# Fitting a Minibinder to a TetR/AcrR Regulator

A phenylalanine sat at the heart of this binding site, its ring surrounded by the leucines and isoleucines of several helices. It belonged to our target, a TetR/AcrR family transcriptional regulator from Enterocloster aldenensis.

The target's sequence: MSDELYSNVLNDIVAILNEDTALSIDKKIHEIMHAFIMGLCGEPEMVKAIMYSGINVIFANNSDNSTPNNPGISMLDNIFAVGIAQNVFKPNIANTSWMIISALLGFTISLIDNQLHLTDNFNQLVDDFVQILLGGILQ

The starting minibinder, 87 residues long: GPIEIAKALVEIARENGGDPQGFMQKLGELVSKTVDKIKEKDDDDDDDDDDDDDTEDILVILLVAAFAGFIFFLPSRYREFKRRRHH

Here is the predicted structure of the unmutated complex.
């Protein structure tokens, strides 16, 4: 189950790398966030169980000290710093990866709880949300 | 470059498919090394063709790997939560 989700995202990497000139960096990032939400919506019971257990399950080491020490969040912040240096991301999003993940997960659980991931509008809702979120992230 | 990073990601996934903590550690190490390499290129006096396209491709690869890793990490936390409820 988790292996299928990871394999699907890796296949998306290969597809993105094989795009010669078809997509700008902004569109590639849009597709990555779209694929993230779609992947979570493919596992609705897992997502609900994790979110109802509390955000601590997601942010692993939040209870250990006064500063968040989650290696996944630290890793994303490092990647965001590269994007800022490359003028792909706005500089004001430094150290905000936990906010961005919270937004993606909050939207995802809202889709699942309202069964909107089962409707004909699903893809458009995801596209609209990602476009709104990236409006605050992309330079 | 981007191909070498993609190969490293596949190897990390192959080696650590049953160990989400080890996977996240190895992924974080790869990201840190890659970021350090990018910073070294910024200080390089190789002149104008500094391969900004390669850096953008690397950014995309790292984002996909990080988000995929996050999805892979979530089920391991869920299994730990369920195990506590059963013993």
């Amino acid at each position: 189950m988790s292996d299928e989700l990871y394999s699907n995202v890796l296949n998306d990497i290969v597809a993105i790398l094989n795009e010669d000139t078809a997509l700008s960096i902004d569109k590639k990032i849009h597709e990555i966030m779209h694929a993230f939400i779609m992947g979570l919506c493919g596992e609705p019971e897992m997502v609900k169980a994790i979110m109802y257990s509390g955000i601590n399950v997601i942010f692993a080491n939040n209870s250990d000290n006064s500063t968040p020490n989650n290696p996944g969040i630290s890793m994303l912040d490092n990647i965001f710093a590269v994007g800022i240096a490359q003028n792909v991301f706005k500089p004001n999003i430094a150290n905000t990866s936990w906010m961005i993940i919270s937004a993606l997960l909050g939207f995802t659980i809202s889709l699942i709880d309202n069964q909107l991931h089962l409707t004909d509008n699903f893809n458009q809702l995801v596209d609209d949300f990602v476009q709104i979120l990236l409006g605050g992230i992309l330079q | 470059g981007p191909i070498e990073i993609a190969k490293a990601l596949v190897e990390i996934a192959r080696e650590n498919g049953g160990d989400p903590q080890g996977f996240m550690q190895k992924l974080g190490e790869l990201v840190s090394k890659t970021v350090d390499k990018i910073k070294e290129k910024d200080d390089d006096d190789d002149d104008d063709d500094d391969d900004d396209d390669d850096t953008e491709d690397i950014l995309v690869i790292l984002l996909v790997a990080a988000f995929a890793g996050f999805i892979f990490f979530l089920p391991s936390r869920y299994r730990e939560f369920k195990r506590r409820r059963h013993h």

All the structures and outcomes we will discuss were predicted by computer, and none was measured in the laboratory.

That central residue was target Phe36. The binder laid its third helix across the site, meeting the ring with Phe67 and Ile71. Its second helix covered target Met75, Ile79 and Val82, and its first reached target Tyr6. Each variant changed the binder alone and was compared with the parent sequence, meaning the best design up to that point.

## 1. P75R

Binder Pro75, in the third helix, rested against target Ser2 and Met46. Replacing it with arginine was predicted to be beneficial, and this variant became the parent sequence.

Arg75 kept the Met46 contact and formed a salt bridge with target Glu43. The charge pairing probably helped. So might the removal of proline, which lacks the backbone hydrogen that a helix uses for bonding.

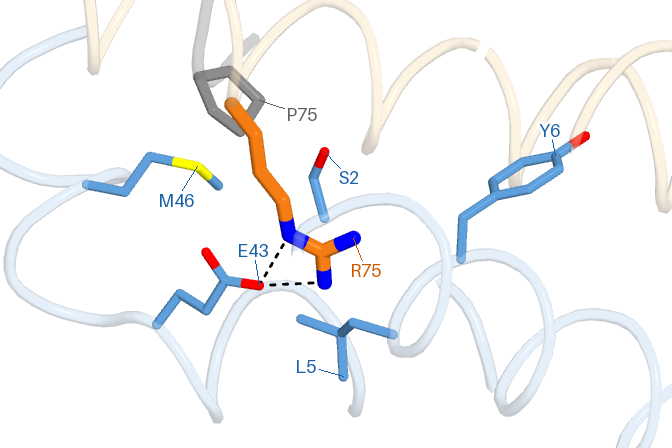
P75R, with the old side chain in gray, the new one in orange, and target residues including Ser2, Glu43 and Met46 in blue. Only one of the repeated predictions is pictured each time, with dashes for its possible hydrogen bonds; the description keeps to bonds found in a majority of the models.

## 2. V60Y

Earlier in the same helix, binder Val60 touched target Leu17 and Lys28. A tyrosine here was predicted to be neutral, so the parent sequence stayed.

The ring kept Lys28 and traded Leu17 for target Ile32. Apparently one hydrophobic contact was worth about as much as the other.

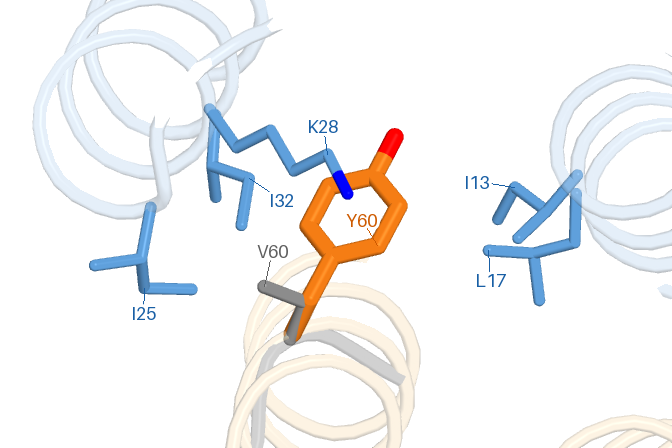
V60Y beside target Leu17, Lys28 and Ile32.

## 3. A68Y

Binder Ala68, a third-helix neighbor of target Tyr6, became tyrosine. In silico, the variant performed about as well as the parent sequence, and it was set aside.

The new side chain reached target Leu5, Asn8 and Val9 and hydrogen-bonded to Asp12. Meanwhile, binder Val64 lost target Ile13, and binder Phe67 lost target Leu76. Gains at the edge may have been offset in the center.

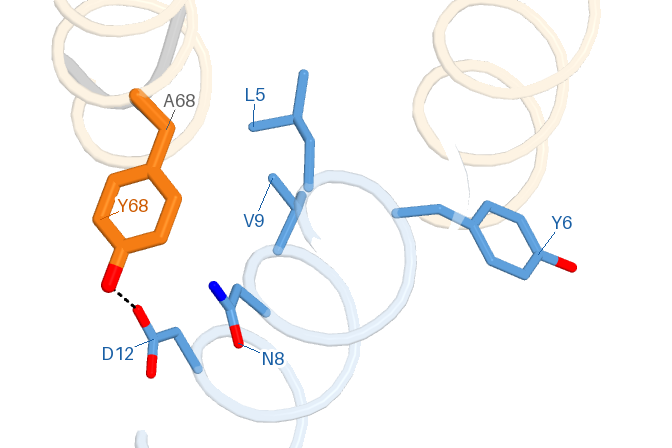
A68Y among target Leu5, Tyr6, Asn8, Val9 and Asp12.

## 4. Y78V

Valine replaced binder Tyr78, which lay against target Met46 and Ala49 late in the third helix. Predicted binding hardly moved, and tyrosine stayed.

Valine held both contacts and added target Ile50, suggesting that this patch did not require an aromatic ring.

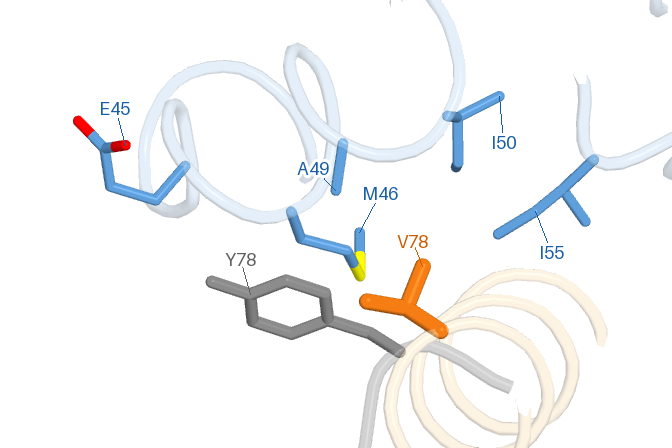
Y78V near target Met46, Ala49 and Ile50.

## 5. A13N and V64I

In the binder's first helix, Ala13 touched target Tyr6, and in its third, Val64 touched target Ile13 and Ile32. Changing them to asparagine and isoleucine was predicted to be neutral, and neither change was kept.

Both new residues retained the old partners. Isoleucine presumably offered much the same branched, nonpolar surface as valine.

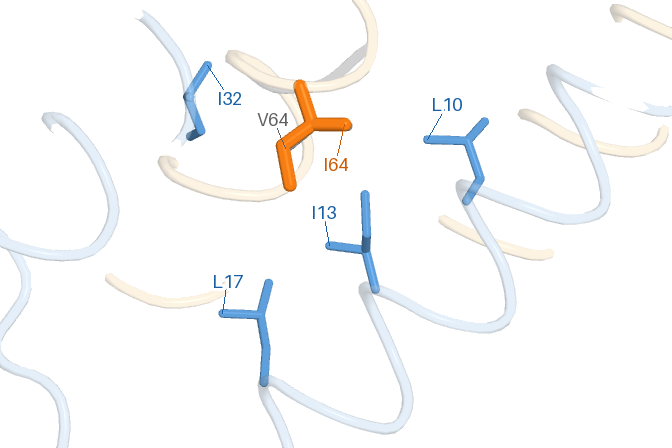
V64I with target Leu10, Ile13, Leu17 and Ile32.

## 6. V64W, F67Q, I71W and Y78K

These changes all fell in the third helix. Binder Val64 had met target Ile13 and Ile32, while Phe67 occupied a pocket that included target Phe36, Ile101 and Leu104. Binder Ile71 touched target Phe36 and Leu40, and Tyr78 touched target Met46 and Ala49. The combination was predicted to be strongly deleterious and was dropped.

The binder could no longer be placed reliably. Putting a polar amide in the pocket, flanked by bulky tryptophans, plausibly spoiled the fit, but no single change could be blamed.

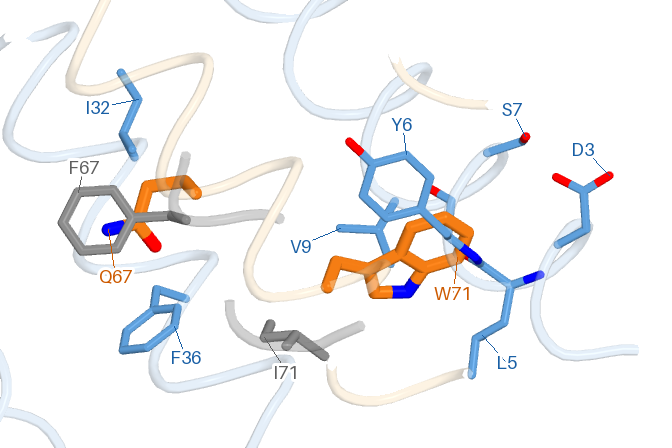
F67Q and I71W overlaid on the parent's pose, near target Val9, Ile32 and Phe36.

## 7. G18N and L74F

Binder Gly18, in a loop, had no steady partner, while third-helix Leu74 touched target Met46 and Val57. With asparagine and phenylalanine in their places, the variant was predicted to bind more tightly and became the parent sequence.

Phe74 kept both contacts and extended to target Leu40, Ile50 and Leu105. Binder Phe70 also gained target Gly72 and Ile73, whereas Asn18 only grazed target Met1 and Ser2. Better filling of a hydrophobic pocket was a plausible explanation, although the changes were never tested separately.

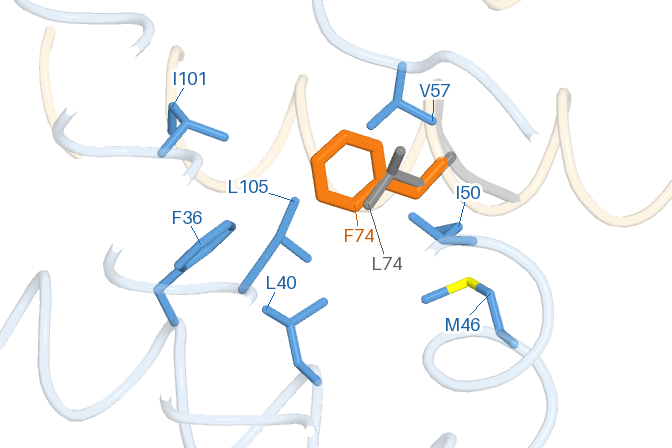
L74F among target Leu40, Met46, Ile50, Val57 and Leu105.

## 8. A66S and F72L

In the third helix, binder Ala66 brushed target Met75, Leu76 and Ile79, and binder Phe72 had no consistent contact. Serine and leucine left predicted binding about the same and were not carried forward.

Ser66 stayed in light contact with the same residues, and Leu72 reached target Leu5. Both positions probably had room for modest substitutions.

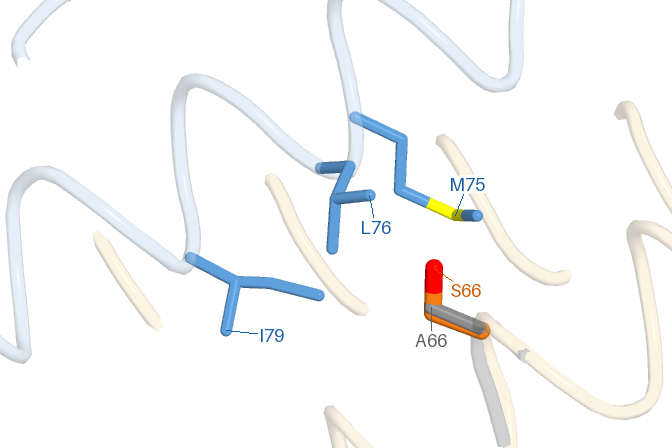
A66S facing target Met75, Leu76 and Ile79.

## 9. V35A, D52K, T55I and E56D

Binder Val35, in the second helix, leaned on target Val82. Early in the third helix, Asp52 skimmed target Gln86, Thr55 sat against it, and Glu56 touched target Ile25. The variant outperformed the parent sequence in silico, and all four changes were carried forward.

Lys52 donated a hydrogen bond to the backbone of target Gln86, something a charged aspartate cannot do. Ile55 and Asp56 retained the old partners, while Ala35 drew back from Val82. The new bond may have contributed, but the credit belonged to the group.

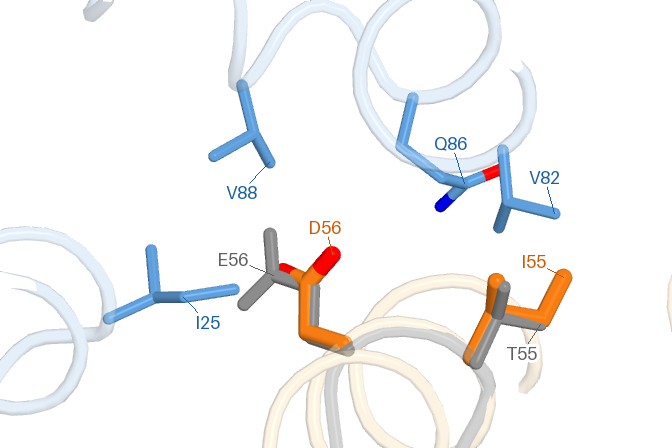
E56D and T55I with target Ile25, Val82, Gln86 and Val88.

## 10. R14K, L63Q, F72W and F74H

First-helix Arg14 of the binder touched target Tyr6. In the third helix, Leu63 met target Ile29 and Ile79, Phe72 met target Leu5, and Phe74 filled the pocket around target Ile50. Together, the changes were predicted to diminish binding sharply, and the parent sequence stood.

No dependable arrangement of the complex emerged. Glutamine and histidine both brought polar atoms to hydrophobic surroundings, where shedding water may have cost more than it returned.

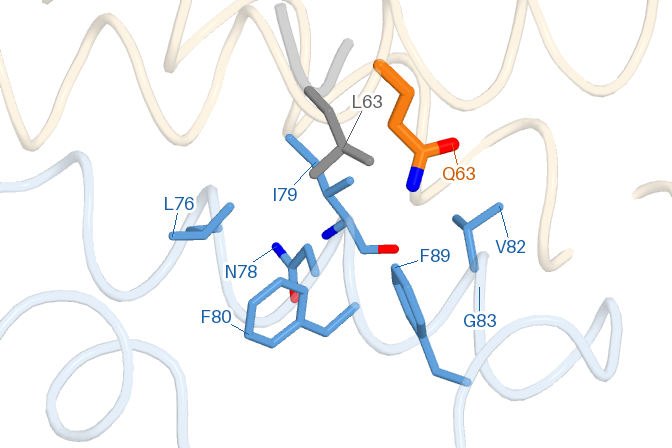
L63Q superimposed on the parent's pose, near target Leu76, Ile79 and Phe80.

## 11. V64N

Binder Val64, now touching target Asp12, Ile16 and Ile32, became asparagine. This variant was predicted to bind far more weakly and was discarded.

The binder shifted, leaving Asn64 in only glancing contact with target Leu10 and Ile13, and its first and second helices lost contacts too. Asparagine is close to valine in size, and isoleucine had been tolerated. The likely problem was therefore polarity, since an amide finds few hydrogen-bond partners among isoleucine side chains.

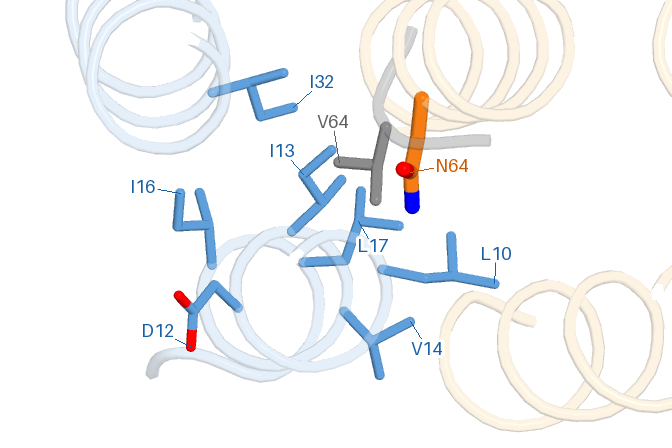
V64N near target Leu10, Asp12, Ile13, Ile16 and Ile32.

## 12. R14K, V64K, F67S and R75L

Binder Arg14 lay against target Tyr6, Val64 against target Ile16 and Ile32, and Phe67 in the pocket at target Phe36. Binder Arg75 by now paired with target Glu4 as well as Glu43. The variant underperformed badly in silico and went no further.

Its position on the target was uncertain. A charge in a nonpolar patch, an emptied pocket and the removal of salt bridges could each have contributed.

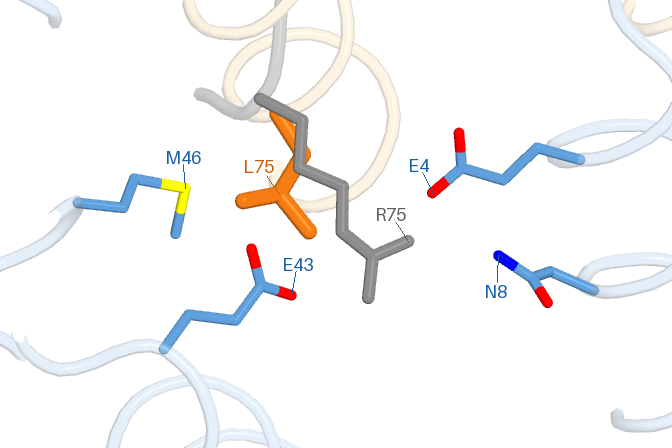
R75L placed on the parent's pose, beside target Glu4, Asn8, Glu43 and Met46.

## 13. I55K, I61V, A66R and Y78A

Along the binder's third helix, Ile55 touched target Gln86, Ile61 grazed target Leu17, Ala66 met target Met75, and Tyr78 covered target Glu45, Met46 and Ala49. Predicted binding was much weaker after these changes, so they were dropped.

There was no trustworthy pose from which to read new contacts. Arginine may have been too large where alanine and serine had fitted, and Ala78 may have offered too little surface where valine had sufficed.

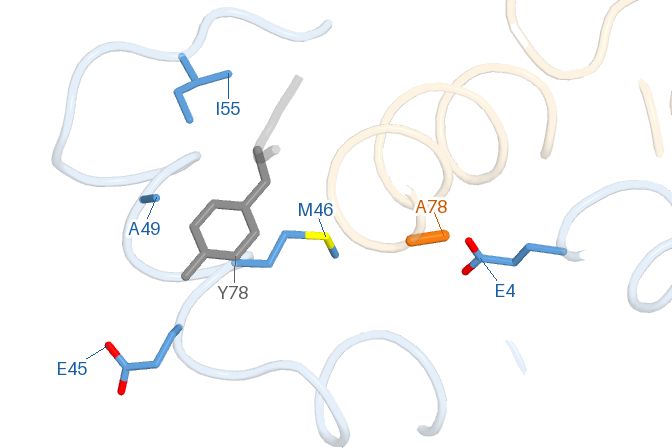
Y78A overlaid on the parent's pose, near target Glu45, Met46 and Ala49.

## 14. Q21R, A66K, F67W and R75W

Binder Gln21, in the second helix, touched target Pro71. Binder Ala66 faced target Met75, Phe67 met target Phe36, and Arg75 bridged to target Glu4 and Glu43. This set was predicted to be highly deleterious, leaving the parent sequence in place.

The modelled complex was too uncertain to interpret. Lys66 and Trp67 might have crowded the center of the interface, and Trp75 could not have supplied arginine's charge.

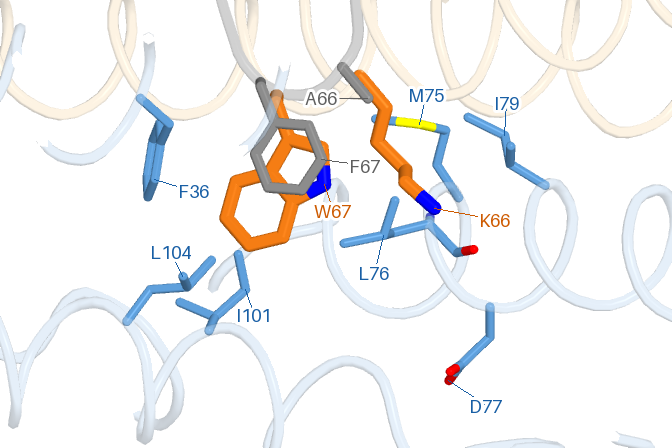
F67W and A66K set onto the parent's pose, with target Phe36, Met75, Ile101 and Leu104.

## 15. V64A

Here binder Val64, against target Asp12, Ile16 and Ile32, was shortened to alanine. The change was predicted to be neutral, and valine remained.

Ala64 gave up Ile16 but kept Asp12 and Ile32. Recall that isoleucine had also been tolerated and asparagine had not. Within this range of sizes, being nonpolar seemed to matter more than filling the space.

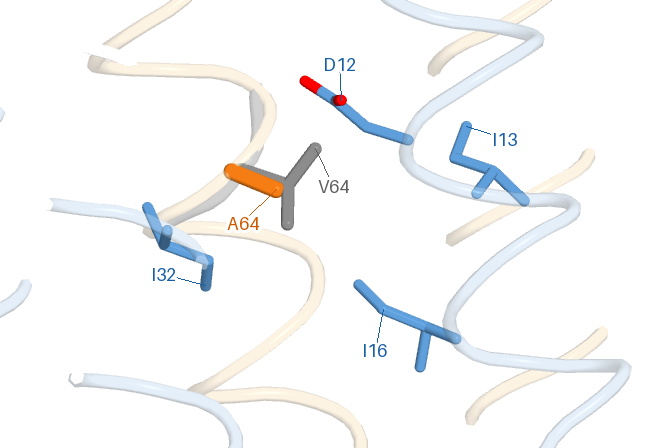
V64A beside target Asp12, Ile13, Ile16 and Ile32.

## 16. V31F and I71F

Phenylalanine replaced both binder Val31, which met target Met75, Asn78 and Ile79 from the second helix, and binder Ile71, which met target Phe36. The pair was predicted to diminish binding greatly and was not kept.

Phe31 lost Asn78. Phe71 left Phe36 for target Gly39, Leu40, Glu43 and Met46, and binder Arg75 no longer nestled against Glu43. The rings may have disturbed a close fit despite finding new neighbors, though their separate effects were unknown.

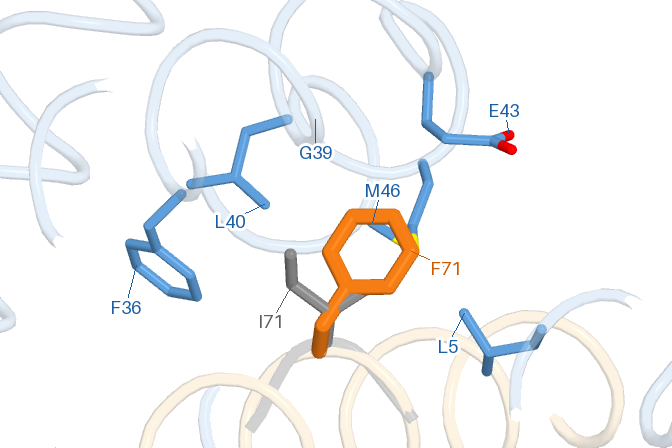
I71F among target Phe36, Gly39, Leu40, Glu43 and Met46.

## 17. G17L, I55T, V60Y and A68E

Binder Gly17, in a loop, brushed target Ser2 and Leu5. Binder Ile55 touched target Gln86, Val60 met target Ile16, Ile25 and Lys28, and Ala68 skimmed target Val9 and Asp12. In silico, the variant underperformed by a wide margin, and it was rejected.

The binder moved, and its Lys52 lost the hydrogen bond to Gln86. Leu17 and Thr55 found no steady partners, Tyr60 scarcely reached Ile16, and Glu68 ended up at target Pro71. Repulsion between Glu68 and target Asp12 was one possible cause, since V60Y alone had been neutral in an earlier parent sequence.

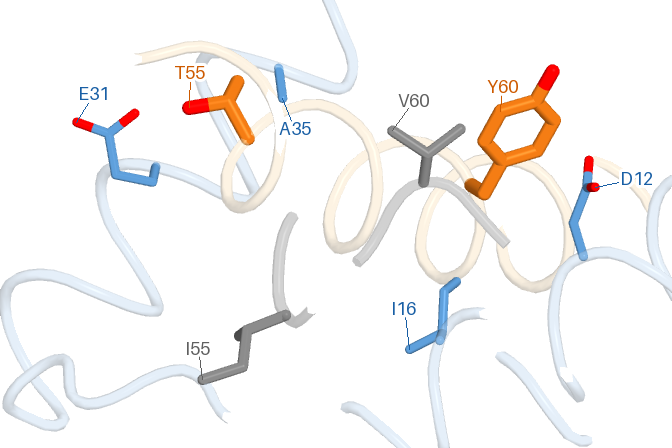
V60Y and I55T, with the old binder overlaid on the new pose, near target Asp12, Ile16, Glu31 and Ala35.

## 18. V31Y and K52N

Binder Val31 lay against target Met75, Asn78 and Ile79, and binder Lys52 bonded to the backbone of target Gln86. With tyrosine and asparagine there, the variant was predicted to bind much more weakly, and the parent sequence was retained.

Tyr31 lost Asn78, Asn52 only brushed Gln86, and binder Arg75 lost its salt bridge to target Glu4. Both variants with a ring at binder position 31 had fared poorly, hinting at limited room, but the missing hydrogen bond could also have mattered.

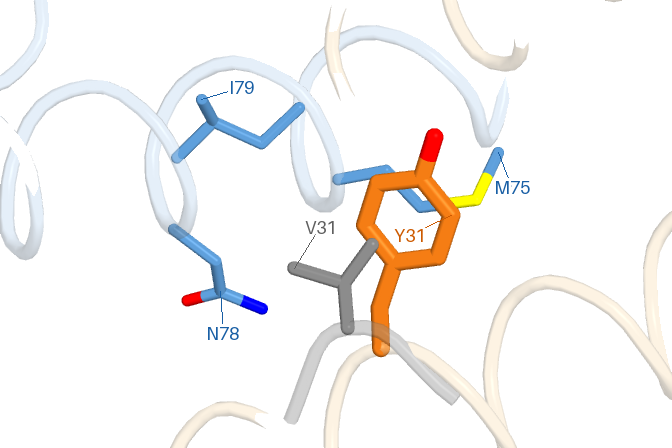
V31Y facing target Met75, Asn78 and Ile79.

## What the target wanted from a binder

The best design was variant 9, carrying G18N, V35A, D52K, T55I, E56D, L74F and P75R. It far outperformed the starting design in silico, and its interface was predicted with confidence.

Its sequence: GPIEIAKALVEIARENGNDPQGFMQKLGELVSKTADKIKEKDDDDDDDDDDKDDIDDILVILLVAAFAGFIFFFRSRYREFKRRRHH

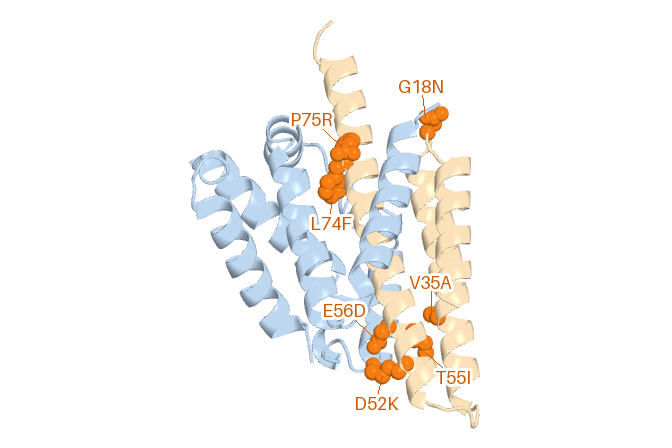
The whole final complex, with the target in pale blue, the binder in pale orange, and side chains that differ from the start as orange spheres.

The predictions favored a long helix with a hydrophobic face. At its center, binder Phe67, Phe70 and Ile71 gathered around target Phe36, and binder Phe74 filled the neighboring pocket. Binder Leu59 and Leu63 extended that face to target Ile79. Binder position 64 suited a modest nonpolar side chain, whether alanine, valine or isoleucine, while positions 60 and 78 each accepted valine or tyrosine.

Toward the ends of that face, the predictions favored polar residues with specific partners. The clearest was binder Arg75, beside target Glu4 and Glu43. Binder Lys52, bonded to the backbone of target Gln86, was supported only as part of a group.

The predictions most directly disfavored asparagine at binder position 64. Variants with several changes also argued, less conclusively, against polar residues at 63, 67 and 74, long charged ones at 66, aromatic rings at 31 and 71, and giving up the positive charge at 75.